# Replacements in a minibinder against biotin carboxyl carrier protein

The starting design was a helical minibinder of 75 residues, set against the strands and loops of the biotin carboxyl carrier protein subunit of a bacterial acetyl-CoA carboxylase.

Target sequence: MSIEIESPMPGTVQEIFVTVGDRLDADEQIIVLEAMKMEHSIFTPAEGVVTDVLVEEDQKVEARQVLVLLESPE

Starting binder: SNEEILLQAMFNIIKEFYKKLEEMYENGEISKDEMFEKANELKDALVDVVKDDPEEAEDILAFIDEMFEAIEELP

In silico complex, binder last:
Amino acid sequence: MSIEIESPMPGTVQEIFVTVGDRLDADEQIIVLEAMKMEHSIFTPAEGVVTDVLVEEDQKVEARQVLVLLESPE
Amino acid sequence: SNEEILLQAMFNIIKEFYKKLEEMYENGEISKDEMFEKANELKDALVDVVKDDPEEAEDILAFIDEMFEAIEELP
């Protein structure tokens, strides 16, 4: 099952902690966004394997923009 | 669902945001007025994302209101 991790707000990707093939547990940090002059951590809510990273560091993103795709075991 | 995943990300951001502001307040780095200003900025950003989704907007606003109440109760 494919899970899309979306940005919850407009911002700039400051740091990416994951790469394709990484196996994540729930509540692992995947990305730090900069928004409103503060850093905001984005965590995965579920376990899965990273199948795609759709953004790069320093990239500006919009709200609801998909950042990372996971394959969930279900 | 993807909507549930997005909503959880917003809750986590609100929780971490408040913890950071509270620490700054306890250290004397930020005033209550400044906390309210930053909290209103976060509110506007998140509400704008979910404004067309009444159930999600209601959930986010309720959680943000709890944050405002917590700020107001600080000494």

Along binder helix 1, N2 hydrogen-bonded to target E4, while I5, L6, M10 and I13 together covered target P45, P8, M9, H40 and R64. Farther along, binder E16, F17 and K20 reached the target strand running from M38 to F43. On helix 2, binder E41 and L42 rested against target M36, and binder V49 against target A63 and R64. Binder D53 and E56 formed salt bridges with that same arginine.

All structures and binding outcomes here were computed predictions, not measurements. Each mutant was made from the incumbent, the best design up to that point.

## E34→D

With E34→D, predicted binding remained about level with the incumbent's. Neither the glutamate nor the shorter aspartate kept up contact with the target from this helix 2 position. The starting design was retained.

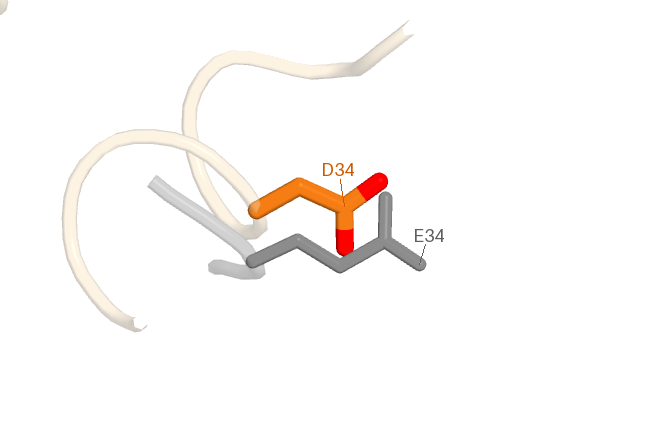
Binder E34→D, with the old side chain gray and the new one orange; target residues, blue in close-ups, are too distant to appear here. Here and below, any dashes link polar atoms that lie close in one sampled model; some don't hold up in repeat predictions, and the text doesn't count them.

## E16→F

Carrying E16→F, the modelled complex appeared about as stable as the incumbent's. Both side chains lay against target F43 from helix 1, and pairing aromatic rings there apparently added little. Binder E16 stayed.

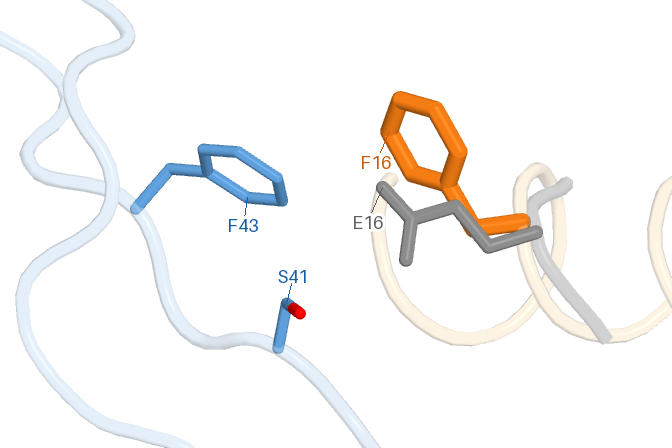
Binder E16→F beside target S41 and F43.

## L6→F and L46→P

Following L6→F and L46→P, the complex showed impaired predicted binding. Binder F6 kept the leucine's contacts with target P8 and R64 and added target S7. Binder P46 lost the leucine's faint contact with target P8 and M9. Binder V49 no longer nestled against target R64, although binder E41 gained a salt bridge to target K37. Proline may have distorted helix 2, but its effect was not isolated. Both replacements were dropped.

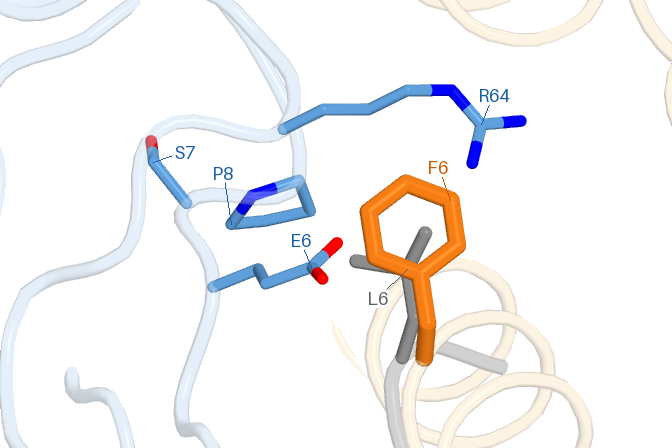
Binder L6→F beside target E6, S7, P8 and R64.

## I13→K and V49→I

The mutant with I13→K and V49→I was predicted to bind far less strongly than the incumbent. Binder I13 had covered target P8, M9 and H40, and binder V49 had met target A63 and R64, with a backbone hydrogen bond to the latter. The mutant could not be placed reliably, so its contacts were unknown. Burying a charge in a largely nonpolar patch was one plausible cause. Neither replacement was kept.

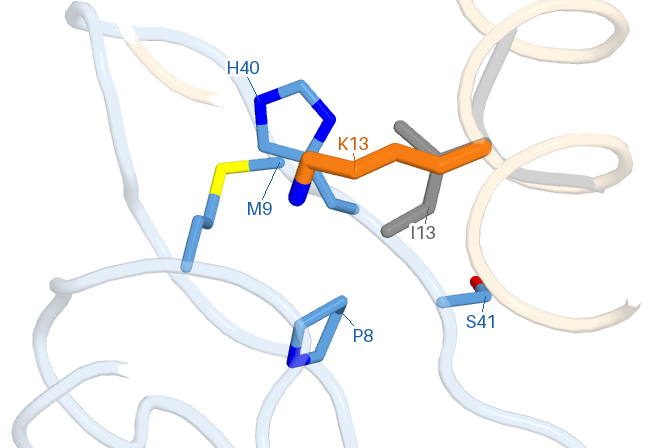
Binder I13→K, laid onto the earlier design's pose, with target P8, M9, H40 and S41.

## A45→I

Benchmarked against the incumbent, A45→I ranked higher for predicted binding. The helix 2 alanine had only grazed target M36, whereas isoleucine settled against target M9 and M36, probably filling space beside these flexible, nonpolar side chains. Elsewhere, binder A9 met target P8, and binder E16 gained hydrogen bonds to target S41. This mutant became the incumbent.

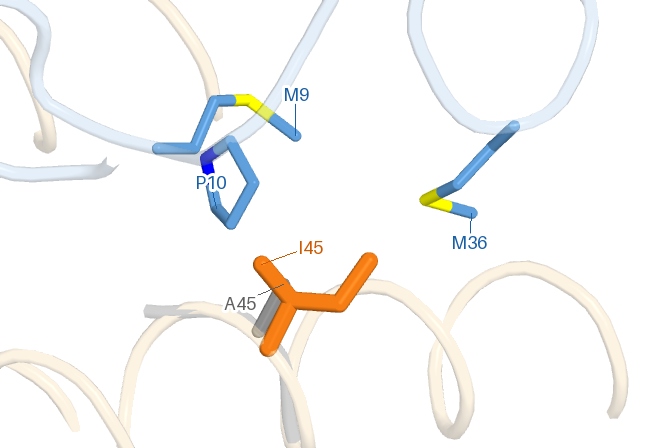
Binder A45→I beside target M9, P10 and M36.

## A9→I and I13→T

With A9→I and I13→T, predicted binding improved over the incumbent's. On helix 1, binder I9 extended the alanine's contact with target P8 to target I42 and P45, presumably burying more nonpolar surface. Binder T13 merely brushed target P8, M9 and H40, a looser fit than the isoleucine's. Binder N2 and I5 gained contacts with target E4 and I3, respectively, while the hydrogen bonds to target S41 disappeared. Both replacements were carried forward.

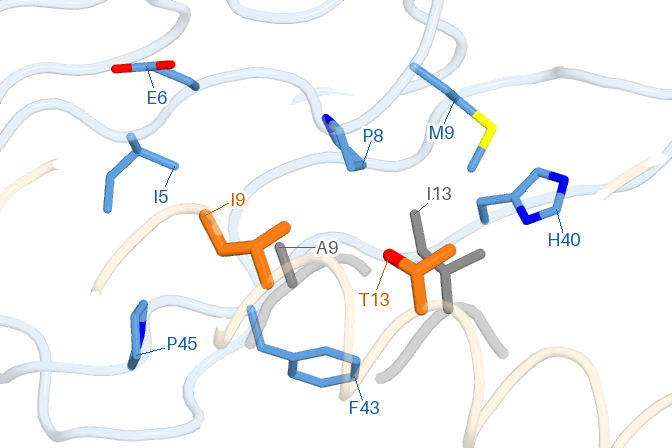
Binder A9→I and I13→T with target residues including P8, M9, H40 and P45.

## I9→A

Carrying the reversion I9→A, the modelled complex appeared far less stable than the incumbent's. Alanine lost target I42 and P45 and scarcely reached target P8, and a regained hydrogen bond from binder N2 to target E4 did not compensate. This isolated the value of binder I9, at least alongside T13, and the isoleucine stayed.

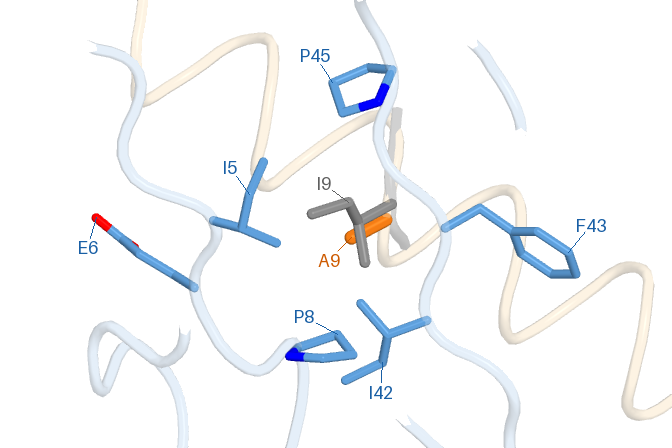
Binder I9→A with target residues including P8, I42 and P45.

## K20→Q and E56→M

Following K20→Q and E56→M, the complex showed improved predicted binding. Binder Q20, like the lysine, lay against target M38 and hydrogen-bonded to the backbone of target E39. On helix 3, binder M56 gave up the salt bridge to target R64 and found no lasting partner. Binder N2 gained a hydrogen bond to target E4, but binder V49 lost its own to target R64, and binder L6 left target E6. These contacts did not explain the gain. The pair entered the incumbent.

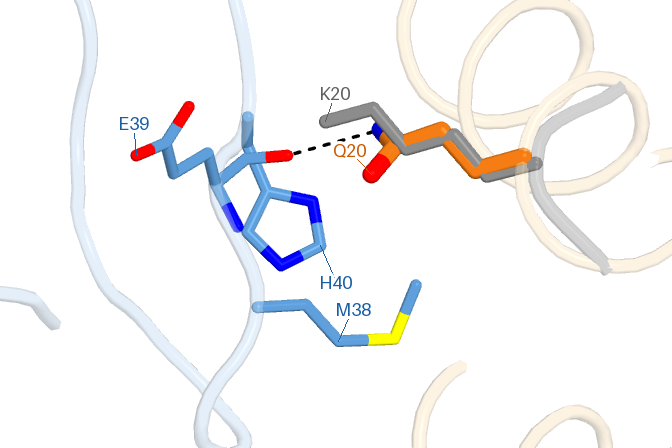
Binder K20→Q beside target M38, E39 and H40.

## I5→L and E41→L

The mutant with I5→L and E41→L was predicted to bind far more weakly than the incumbent. Binder L5 kept target P45 but lost target I3, while binder L41 met target M36 as the glutamate had. Binder N2 loosened against target E4, and binder I9 lost the contact with target I5 that it made in the incumbent. Isoleucine's branching may have seated helix 1 better, though the replacements were not separated. Both were discarded.

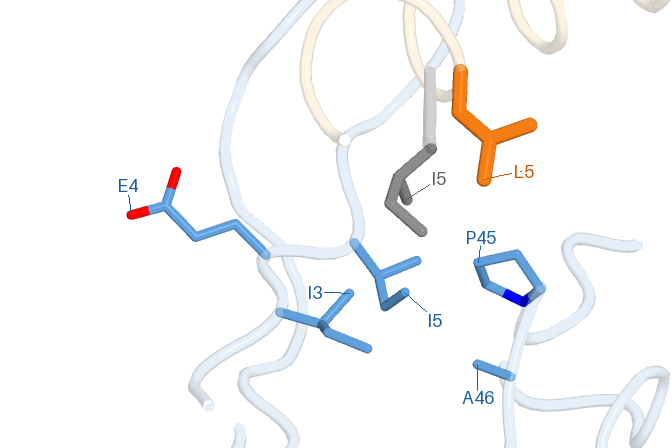
Binder I5→L with target residues including I3, E4 and P45.

## I45→G and V49→M

Benchmarked against the incumbent, I45→G with V49→M ranked far lower for predicted binding. Glycine gave up target M9 and M36. Binder M49 kept target A63 and R64 and reached target P8, which gained contact with binder T13 but lost binder M10. Glycine probably left a gap and weakened helix 2, although the methionine may have contributed to the decline. The incumbent stood.

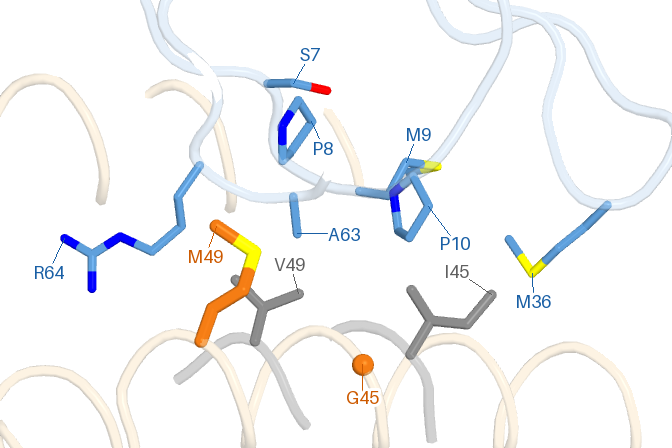
Binder I45→G and V49→M with target residues including P8, M9, M36, A63 and R64.

## I9→N and M10→F

With I9→N and M10→F, predicted binding deteriorated sharply relative to the incumbent. Binder N9 traded contacts with target I5, P8 and P45 for a hydrogen bond to the backbone of target E6. Binder F10 stayed on target P8, as the methionine had, while binder N2 lost target E4. The polar bond seemed a poor substitute for nonpolar burial. Neither replacement was retained.

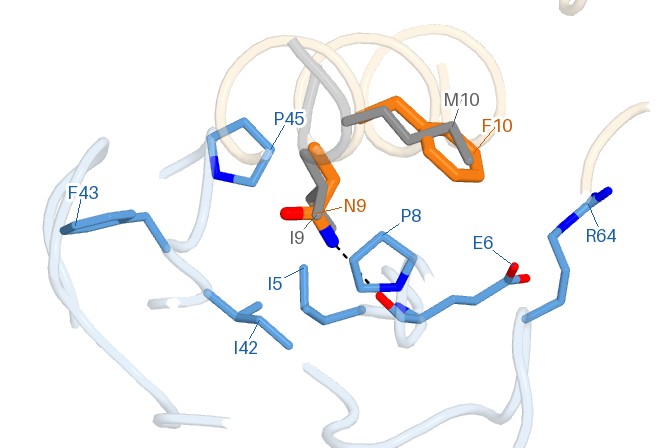
Binder I9→N and M10→F with target residues including I5, E6, P8 and P45.

## L6→R and L42→N

Carrying L6→R and L42→N, the modelled complex appeared much less stable than the incumbent's. Binder R6 still lay against target R64, but now brought positive charges together. Binder N42 only skimmed target M9, M36 and H40, where leucine had rested on M36, and binder F17 also lost that methionine. Repulsion, poorer nonpolar cover or both could have been responsible. Both leucines stayed.

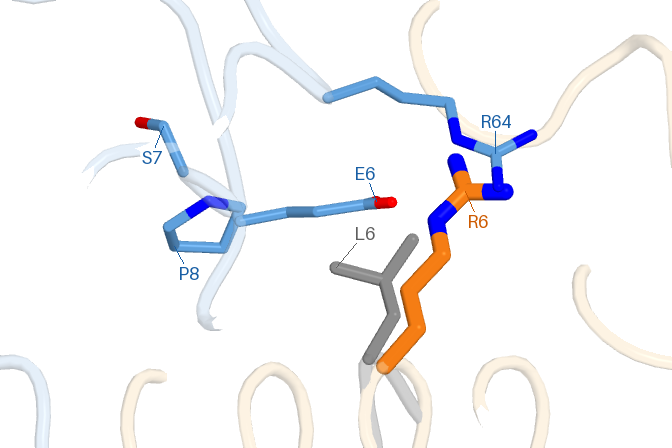
Binder L6→R beside target E6, S7, P8 and R64.

## Q8→L and I9→K

Following Q8→L and I9→K, the complex showed severely impaired predicted binding. Binder L8 lost the glutamine's contact with target P45. Binder K9 lay along target I5 and I42 and hydrogen-bonded to the backbone of target F43, but left target P8 and P45. A charged side chain probably suited this nonpolar patch poorly. The pair was dropped.

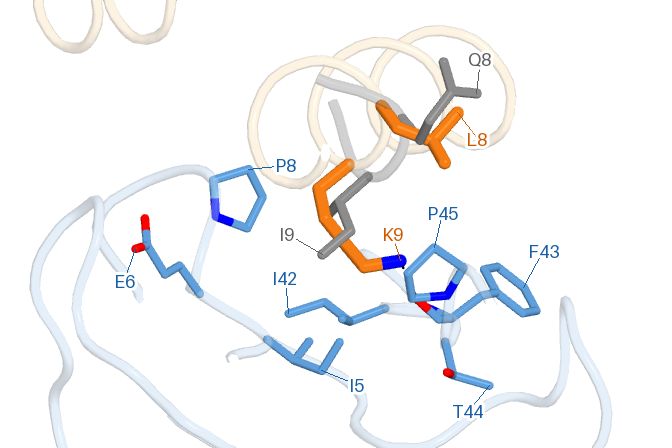
Binder Q8→L and I9→K with target residues including I5, P8, I42, F43 and P45.

## N2→Q and Q8→E

The mutant with N2→Q and Q8→E was predicted to bind about as strongly as the incumbent. Binder Q2 still touched target E4, hydrogen-bonding to its backbone, and binder E8 preserved the contact with target P45. The similar side chains apparently did similar work, and the incumbent was unchanged.

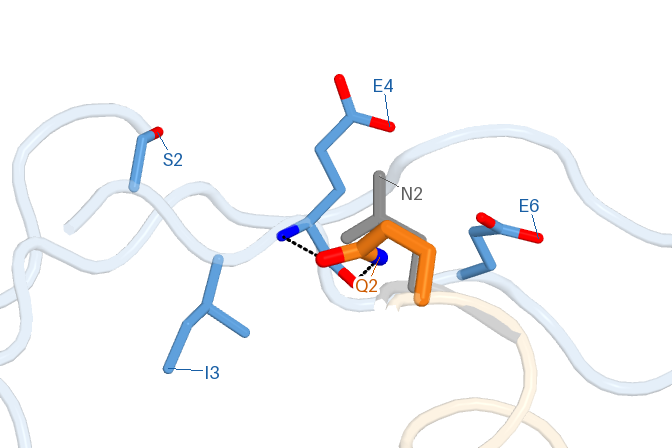
Binder N2→Q beside target S2, I3, E4 and E6.

## I9→M and I45→V

Benchmarked against the incumbent, I9→M with I45→V ranked far lower for predicted binding. Binder M9 kept target I5 and P45 but lost target P8. The shorter binder V45 only grazed target M9, P10 and M36, and binder F17 lost target M36. Both new residues were nonpolar, suggesting that shape and reach mattered too. The isoleucines were retained.

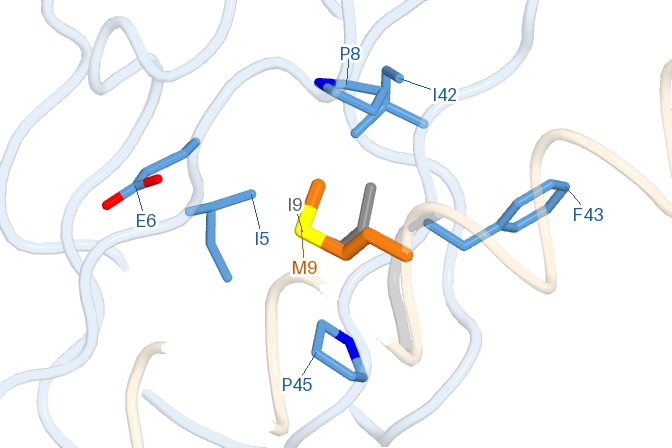
Binder I9→M with target residues including I5, P8 and P45.

## N2→R and I5→S

With N2→R and I5→S, predicted binding fell far below the incumbent's. Binder N2 had hydrogen-bonded to target E4, and binder I5 had spanned target I3 and P45. No dependable arrangement emerged for the mutant, so weakened anchoring of helix 1 remained only an inference. Neither replacement was kept.

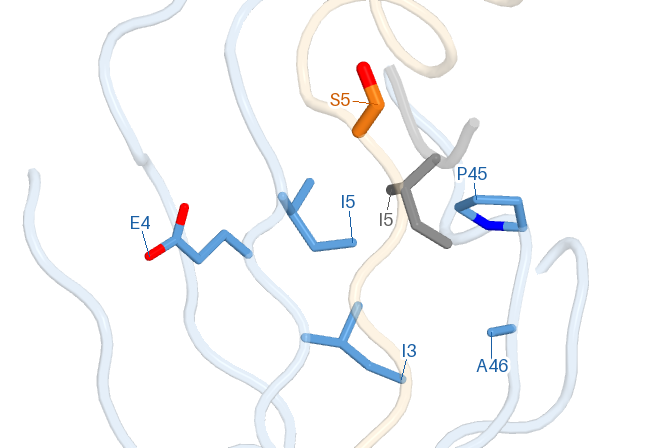
Binder I5→S, laid onto the earlier design's pose, with target residues including I3 and P45.

## The final design

The best design carried A9→I, I13→T, K20→Q, A45→I and E56→M. It ranked far above the start for predicted binding, and its interface was modelled with confidence.

Final binder: SNEEILLQIMFNTIKEFYKQLEEMYENGEISKDEMFEKANELKDILVDVVKDDPEMAEDILAFIDEMFEAIEELP

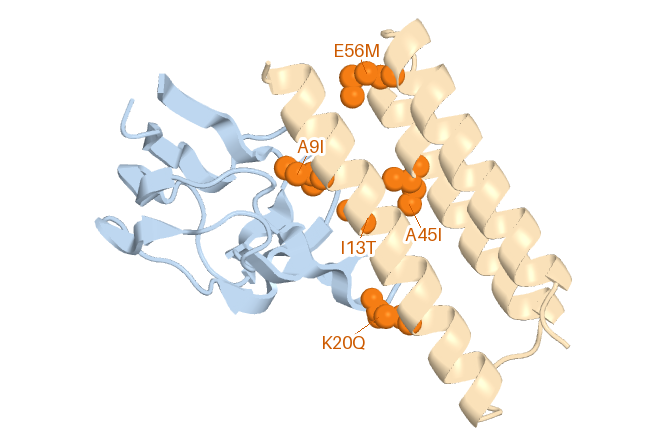
The final complex, with the target pale blue, the binder pale orange and side chains that differ from the start as orange spheres.

## What this target wants from a binder

The predictions favored closely fitted nonpolar side chains on helices 1 and 2. The clearest cases were binder I9, against target I5, P8 and P45, and binder I45, against target M9 and M36. Paired replacements also suggested keeping binder I5 by target I3 and P45, binder L42 by target M36, and binder L6 and V49 by target R64. Binder M10 covered target P8, and binder F17 spanned target M36 and M38.

At the edges, amides at binder positions 2 and 20 supplied hydrogen bonds to target E4 and E39. Binder positions 16 and 34 tolerated the changes tried, and the salt bridge from position 56 appeared dispensable.

The predictions disfavored shrinking binder position 9 or 45. On the evidence of paired replacements, they also argued against polar residues at binder positions 5, 9 and 42, positive charge at positions 6 and 13, and proline or glycine within helix 2. Even conservative nonpolar exchanges at the central isoleucines, made together, were predicted to cost much of the binding.